The target was phosphoenolpyruvate synthase, represented by this sequence: MLGFRGASRYASPQFRDCFELECIAMRRVRDEIGLTNVEVMIPFVRTVAEAEAVIEVLAQNGLARGNNGLRLIMMCEIPSNALLADQFLQLFDGFSIGSNDLTQLTLGLDRDSALVAAAFDERNPAVKTLLSMAISACTRLGKYVGICGQGPSDHPDLAEWLMDQGIGSISLNPDTVVATWQRLGSARAK

The starting design was a 90-residue minibinder: MRVERNPDGSLTVHEDDMVMRVFIDGDSFVFVARREDIHDPDFLVNAVLVIREFYGDEFDDERIHVELGGIDPDDPDTRVLEIIAHRKNQ

In silico complex, binder last:
């Protein structure tokens, strides 16, 4: 359901009251309880204009960037996010890369279709180009970039490549940690 | 807080009247709960405590990213809270 995901729901009348209650909860957790390490992540932001609208809605609900150290993180999961990364990063404090959705959207794949599932490959050169653009933008601007999803866990060579691009950290499942660390250590020795 | 481990590896967590089911999908913690529970600020606190208490050996809680406004597309009365935490780098 691509059309009604993530950021578009924040302004929707159908979810407006729920979103406002979530913002109140987030503010209480951060400002009253003091868990300021809890930060807001905004998924599936299609355009810079949509990003601007979301930032305004968050500010109206007391979640402006910088309030009690609040950072706003955008998921980089749509090709436009990488292509216009510098513009998005004027509005956000960093990217969390959603590698599964980025791959799906870049390659035009529907994960629910068995006819094309075998073509899903997060190491595709087009996907890597977008990953490099997103990571480079974040590192140039001194902003956070991380990755979420199973891509690096499923493909240690992808994880190695991401580290070479300057990604801040890679979360790996326990089954692949040793193999990935061994590959990263060997590459750096060269 | 009372925790049951389900056969599929997920957790069912009880705290007072609040119930959540917790799944790990890579580095994402997916918390599934009823609409009324997820809007309680204590829900988010309890979600962070689950990560810290039961997954603190695997994940850092130094930076936690919370996706707001999640719903289950197949069940509008169920809400999904997705929290990204980083695995410890060691």
């Amino acid at each position: 359901m691509l059309g009604f995901r993530g950021a578009s729901r924040y302004a929707s009348p159908q979810f407006r009251d729920c979103f406002e209650l979530e913002c109140i909860a987030m503010r209480r957790v951060r400002d009253e309880i003091g868990l300021t390490n809890v930060e807001v992540m905004i998924p599936f932001v299609r355009t810079v204009a949509e990003a601007e609208a979301v930032i305004e809605v968050l500010a109206q609900n007391g979640l402006a960037r910088g309030n009690n150290g609040l950072r706003l993180i955008m998921m980089c999961e749509i090709p436009s996010n990488a292509l216009l990364a510098d513009q998005f990063l004027q509005l956000f404090d960093g990217f969390s890369i959603g590698s599964n959705d980025l791959t799906q959207l870049t390659l035009g794949l529907d994960r629910d279709s068995a006819l094309v599932a075998a073509a899903f490959d997060e190491r595709n050169p087009a996907v890597k180009t977008l990953l490099s653009m997103a990571i480079s933008a974040c590192t140039r601007l001194g902003k956070y970039v991380g990755i979420c999803g199973q891509g690096p866990s499923d493909h240690p060579d992808l994880a190695e490549w991401l580290m070479d691009q300057g990604i801040g950290s890679i979360s790996l499942n326990p089954d692949t940690v040793v193999a990935t660390w061994q590959r990263l250590g060997s590459a750096r020795a060269k | 807080m009372r925790v049951e481990r389900n056969p599929d590896g997920s957790l069912t967590v009880h705290e007072d009247d609040m119930v959540m089911r917790v799944f790990i999908d890579g580095d994402s913690f997916v918390f599934v709960a009823r609409r009324e529970d997820i809007h309680d600020p204590d829900f988010l606190v309890n979600a962070v405590l689950v990560i810290r208490e039961f997954y603190g050996d695997e994940f850092d809680d130094e930076r936690i990213h919370v996706e707001l406004g999640g719903i289950d597309p197949d069940d509008p009365d169920t809400r999904v809270l997705e929290i990204i935490a980083h695995r410890k780098n060691q």

The site combined a target strand with neighboring helices and loops. Strand 5 of the binder paired with the backbone of target N37, E39 and M41. Binder helix 1 rested against the target helix bearing A25, M26 and V29, while binder strand 6 reached target Y144, C148 and S169.

All structures and binding outcomes here came from computation, not from experiment. Each mutant was made from, and compared with, the best design up to that point, called the baseline. Residues belong to the binder unless assigned to the target.

The first mutant combined P to M at position 41 with L to D at position 68. P41, in helix 1, had rested on target A25 and R28, while the loop residue L68 had touched target F19 and V40 and made a backbone hydrogen bond to target Y10. The result was a far poorer predicted binder and was discarded. It could not be placed reliably on the target. Burying a carboxylate among nonpolar side chains was a plausible cause, although the loss of proline may also have mattered.

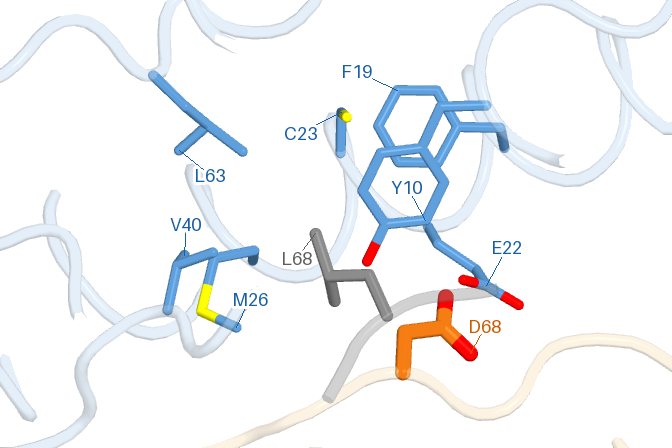
L to D at position 68 is laid onto the earlier pose near target Y10, F19 and V40, with the old side chain gray, the new one orange and target residues blue. Throughout, dashed lines are the polar contacts of just the one model drawn; the text goes by what most predictions agree on, which may be fewer bonds.

D to Y at position 27 altered a loop residue that lay against target C148 and S171. By the model, this mutant was far less likely to bind, and D27 stayed. No trustworthy bound arrangement emerged, perhaps because the aromatic ring needed more room than the short aspartate.

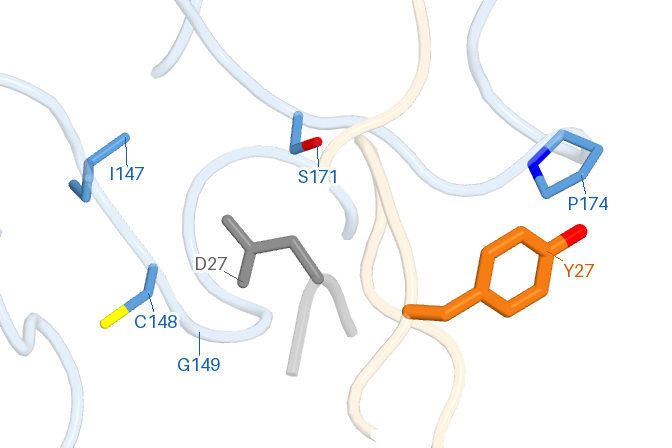
D to Y at position 27 is laid onto the earlier pose beside target C148, G149 and S171.

In strand 6, H to F at position 86 replaced a histidine that hydrogen-bonded to target Y144 and S169. The score was about the same, so the baseline stood. Phenylalanine leaned on those same residues, and I71 gained a backbone hydrogen bond to target R9. Nonpolar contact may have replaced the histidine's bonds, or those bonds may have been worth little.

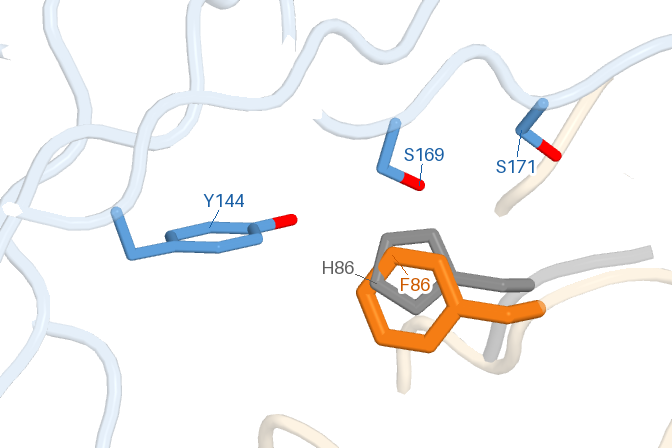
H to F at position 86 appears with target Y144, S169 and S171.

H to S at position 86 exchanged the same partner of target Y144 and S169 for a small polar residue. This mutant was about as likely to bind as the baseline, by the model, and was not kept. Serine only grazed the pair, suggesting that neither the ring nor its hydrogen bonds were essential.

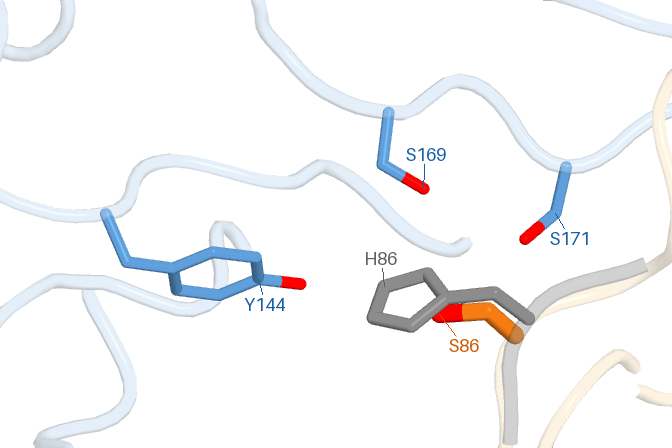
H to S at position 86 is shown beside target Y144, S169 and S171.

Another mutant joined F to R at position 59 with I to R at position 64. F59, in a loop, had no persistent target contact, whereas I64 in strand 5 paired its backbone with target N37 and E39. The combination was far inferior by the score and was dropped. With no dependable complex to inspect, the cause remained uncertain. Arginine can make the same backbone bonds, so the long, charged side chains may instead have disturbed nearby packing or the binder's fold.

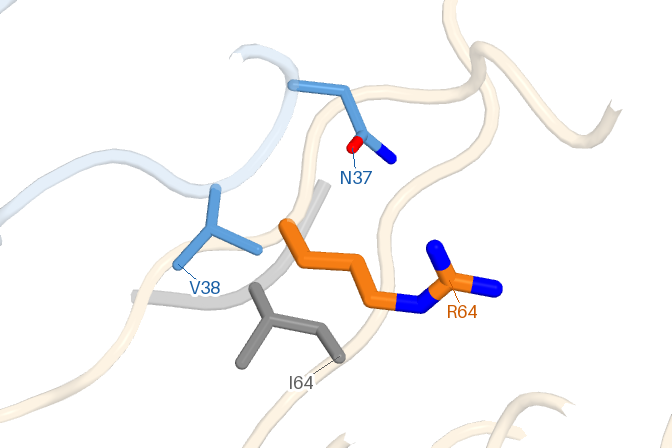
I to R at position 64 is shown with target N37 and V38.

I to L at position 84 moved the branch point of a strand 6 side chain that sat against target M41 and C148. The change was expected neither to help nor to hurt, and isoleucine remained. Leucine kept the same partners, suggesting that this nonpolar patch accepted either shape.

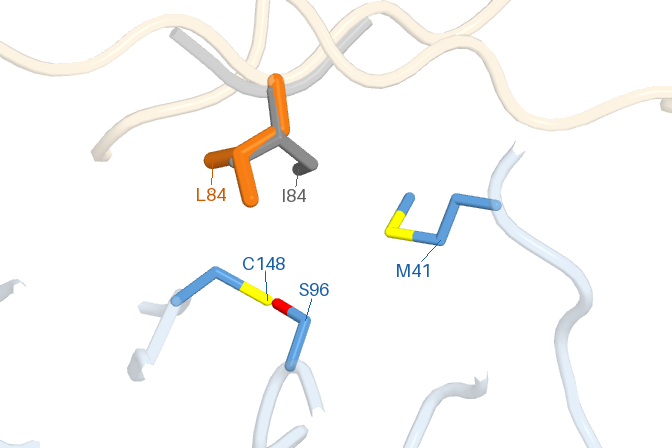
I to L at position 84 appears among target M41, S96 and C148.

In the loop after strand 5, I to G at position 71 removed a side chain that had touched target F15. The mutant was roughly level by the score and was not adopted. The binder shifted, the G71 backbone hydrogen-bonded to target R9, and P73 came to rest on target F15. These contacts may have offset the missing isoleucine.

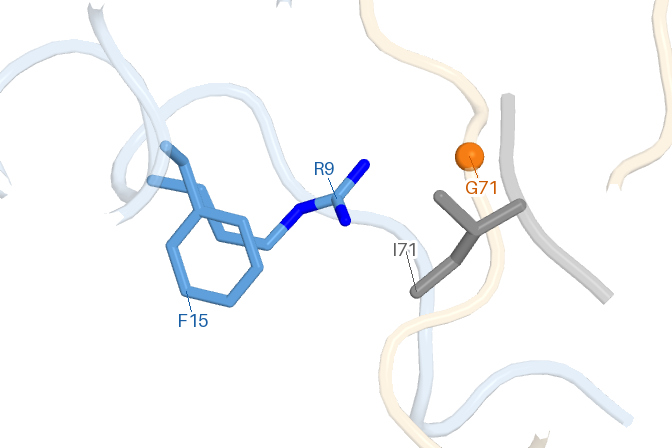
I to G at position 71 is shown near target R9 and F15.

I to E at position 71 put an acidic side chain in place of that same neighbor of target F15. This mutant was a better predicted binder and became the baseline. In a shifted pose, E71 lay along target R5 and formed a salt bridge with it. The G70 backbone gained a hydrogen bond to target R9, and R87 gained one to target S171. Since glycine had made little difference, the benefit probably came from placing a negative charge near the target's arginines.

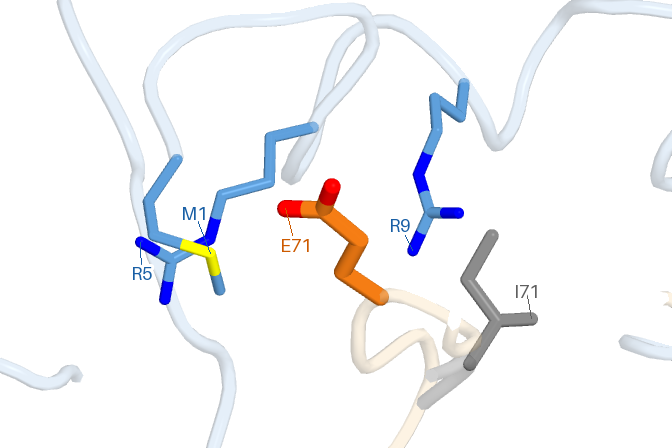
I to E at position 71 is shown with target M1, R5 and R9, the old binder laid onto the new pose.

H to A at position 39 was then paired with I to V at position 64. The loop residue H39 had touched target L21, and I64, besides pairing with the target strand, had rested on target V38. Together the mutations were expected to hurt, and neither was retained. V64 preserved the isoleucine's contacts, but A39 only brushed target L21 and A25. Farther away, E67 lost target M41, G70 lost its bond to target R9, and E71 traded packing against target R5 for target F15. Trimming either side chain might have changed how the binder was seated.

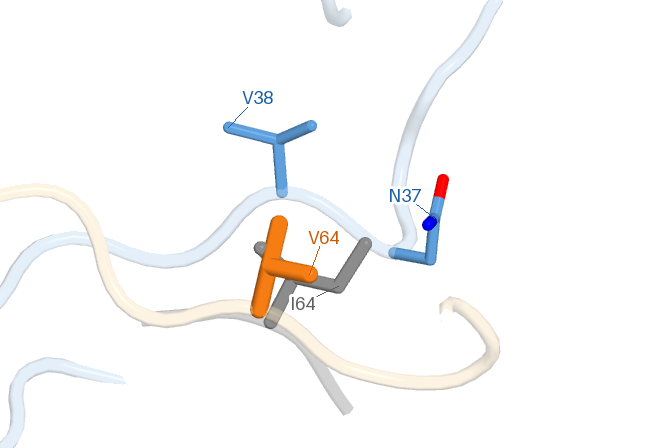
I to V at position 64 appears beside target N37 and V38.

V to A at position 30 shortened a strand 4 residue that had no lasting contact with the target. The mutant proved superior by the score, and A30 joined E71 in the baseline. Alanine found no partner either, but the binder moved. L44 exchanged target V29 for target E22, V45 left target I33 and met target A25 and R28, and D61 lost its backbone bond to target N37. The effect was presumably indirect, perhaps through internal repacking that repositioned helix 1.

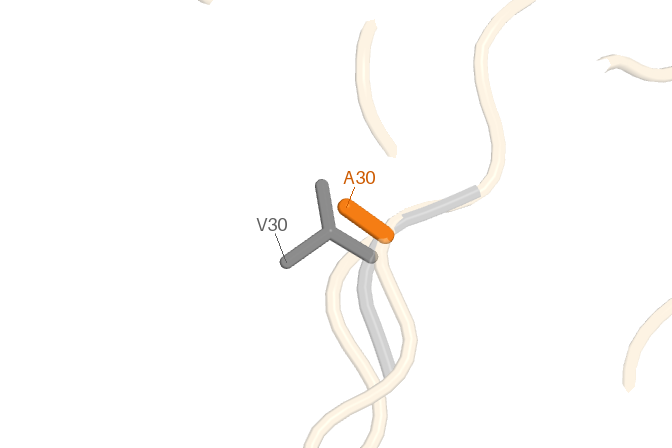
V to A at position 30 is shown with no target residue close enough to draw.

The next mutant carried E to Y at position 62 and G to A at position 70. E62, in strand 5, had made a backbone hydrogen bond to target N37, and the loop residue G70 had skimmed target R9 and Y10. By the model, this design was more likely to bind, and both mutations entered the baseline. Y62 kept the backbone bond, while A70 lightly touched target R9 and P43. P41 left target A25, but L68 gained contact with target E22 and M26, and R79 no longer sat close to the similarly charged target R9. Closer loop packing and less repulsion could explain the gain, though neither mutation was tested alone.

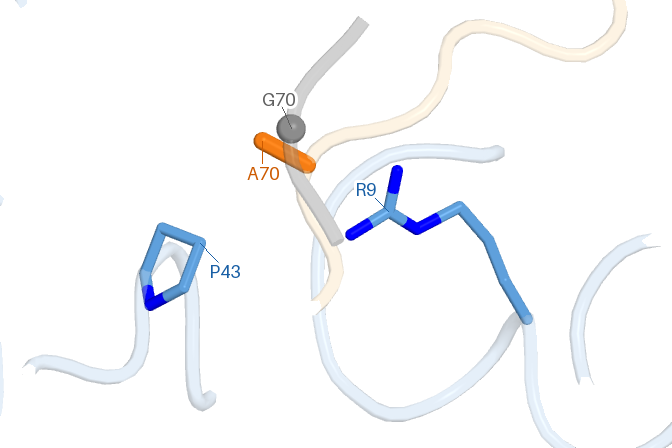
G to A at position 70 appears with target R9 and P43.

E to R at position 58 reversed the charge of a loop residue with no regular target partner. Predicted binding was essentially unchanged, and the baseline stood. Arginine found no partner either, which probably explained why the charge mattered so little.

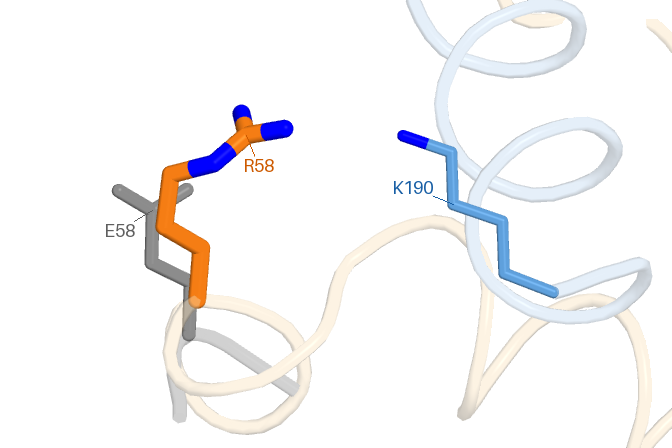
E to R at position 58 is shown with target K190.

V to A at position 3 came together with D to E at position 72. V3, in strand 1, had no stable target contact, and the loop residue D72 had only grazed target R9. The pair made no appreciable difference to the score and was set aside. A3 brushed target R188, E72 brushed target C18, and E71 settled against target R9. Both mutated positions seemed peripheral.

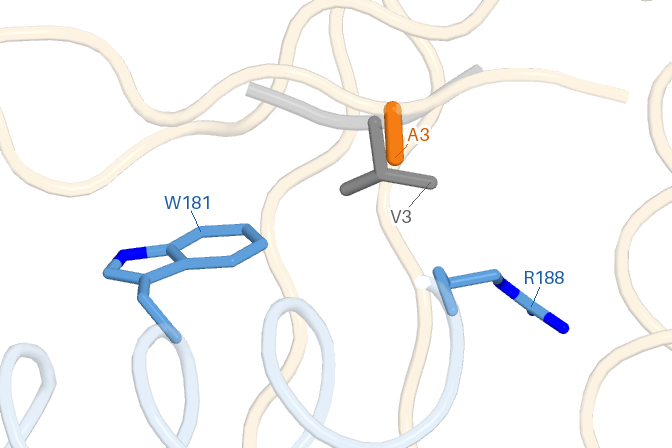
V to A at position 3 appears near target W181 and R188.

Within strand 5, Y to F at position 62 was combined with E to D at position 67. Y62 had bonded through its backbone to target N37, and E67 had rested on target P43. The mutant was a far poorer predicted binder and was rejected. Both new residues kept those contacts, but L68 lost its backbone pairing with target M41, and L44 moved from target E22 to target M26. Aspartate, which is less suited to strands than glutamate, may have loosened the end of the pairing, although the missing tyrosine hydroxyl could also have contributed.

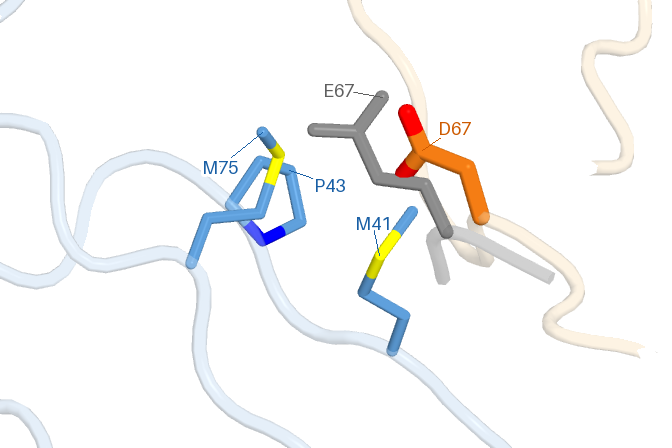
E to D at position 67 is shown among target M41, P43 and M75.

Y to V at position 62 put a small, branched side chain on the residue whose backbone bonded to target N37. This mutation was expected to hurt, so tyrosine stayed. The backbone bond survived, yet H65 stopped packing against target E39, and L68 lost target E22 and M26 while gaining a backbone bond to target Y10. Tyrosine may therefore have helped position the strand and the loop beyond it.

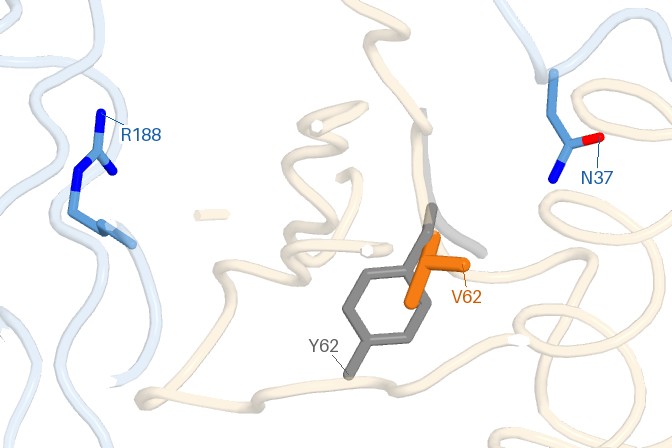
Y to V at position 62 appears with target N37 and R188.

L to Y at position 11 was accompanied by D to N at position 42. L11, in strand 2, had leaned on target W181, and D42, in helix 1, had formed a salt bridge with target R28. The mutant was a comparable predicted binder and was not carried forward. Y11 stayed against the tryptophan, and N42 hydrogen-bonded to the arginine. New contacts, including V13 with target W181 and M1 with target L184, may have balanced the lost charge pair.

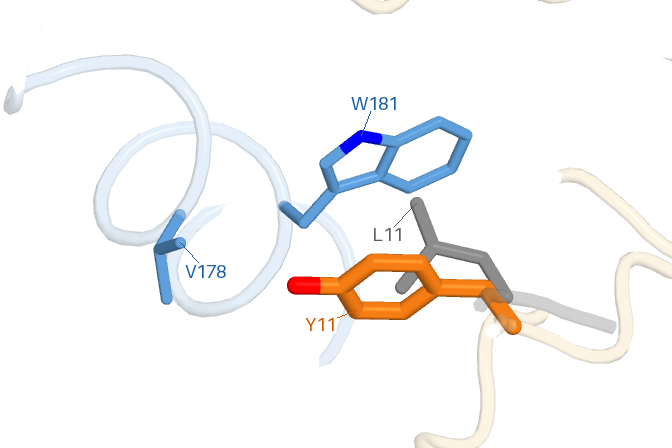
L to Y at position 11 is shown beside target V178 and W181.

Y to N at position 62 placed a short amide on the strand 5 residue bonded to target N37. The mutant was inferior by the score, and the baseline held. As with valine, the backbone bond persisted while L68 lost target E22 and M26. Similar losses with nonpolar valine and polar asparagine suggested that tyrosine's size or shape mattered more than polarity.

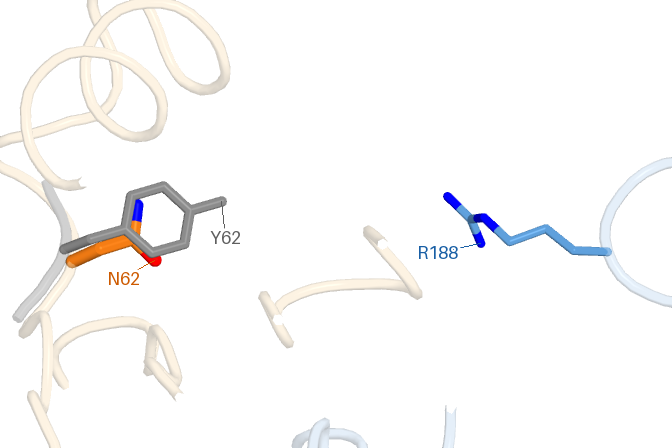
Y to N at position 62 appears with target R188.

D to E at position 74 lengthened a loop side chain that had just reached target M1. The mutation was expected to make little difference, and aspartate remained. Glutamate made no lasting contact, suggesting that this position lay at the margin of the site.

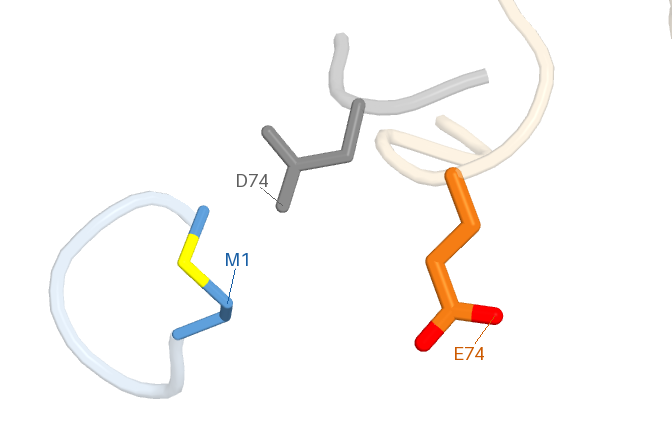
D to E at position 74 is shown near target M1.

The best design overall carried V to A at position 30, E to Y at position 62, G to A at position 70 and I to E at position 71. It was a far better predicted binder than the start, with a confidently modelled interface and this sequence: MRVERNPDGSLTVHEDDMVMRVFIDGDSFAFVARREDIHDPDFLVNAVLVIREFYGDEFDDYRIHVELGAEDPDDPDTRVLEIIAHRKNQ

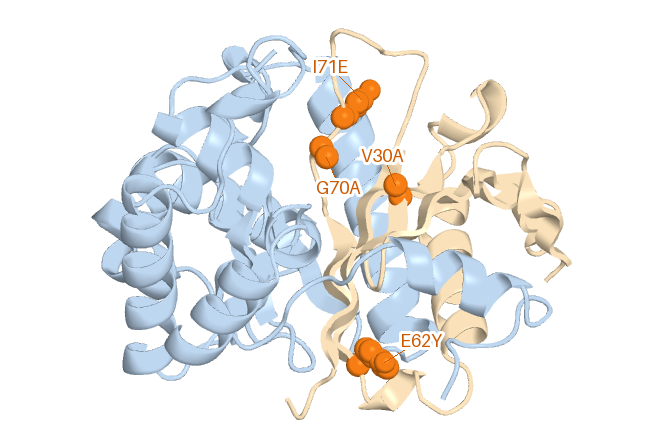
The final complex is shown with the target pale blue, the binder pale orange and the side chains that differ from the start as orange spheres.

The predictions favored a binder whose positions 62 to 68 ran along target N37, E39 and M41, with tyrosine at 62, glutamate retained at 67, and nonpolar I64, V66 and L68 covering target V38, M26, F19 and V40. Beside them, L44, V45 and V48 supplied a nonpolar face for the target helix, apparently aided by a small residue at 30. Glutamate was preferred at 71, near target R5 and R9, although in the final model it rested on target F15 and C18 and bonded to R9 through its backbone. Position 84 accepted isoleucine or leucine, and 86 tolerated both aromatic and small polar residues. The predictions disfavored a bulky ring at 27 and small residues at 62. On the weaker evidence of paired mutations, they also argued against charge at 64 or 68, aspartate at 67, and shortening 39 and 64 together.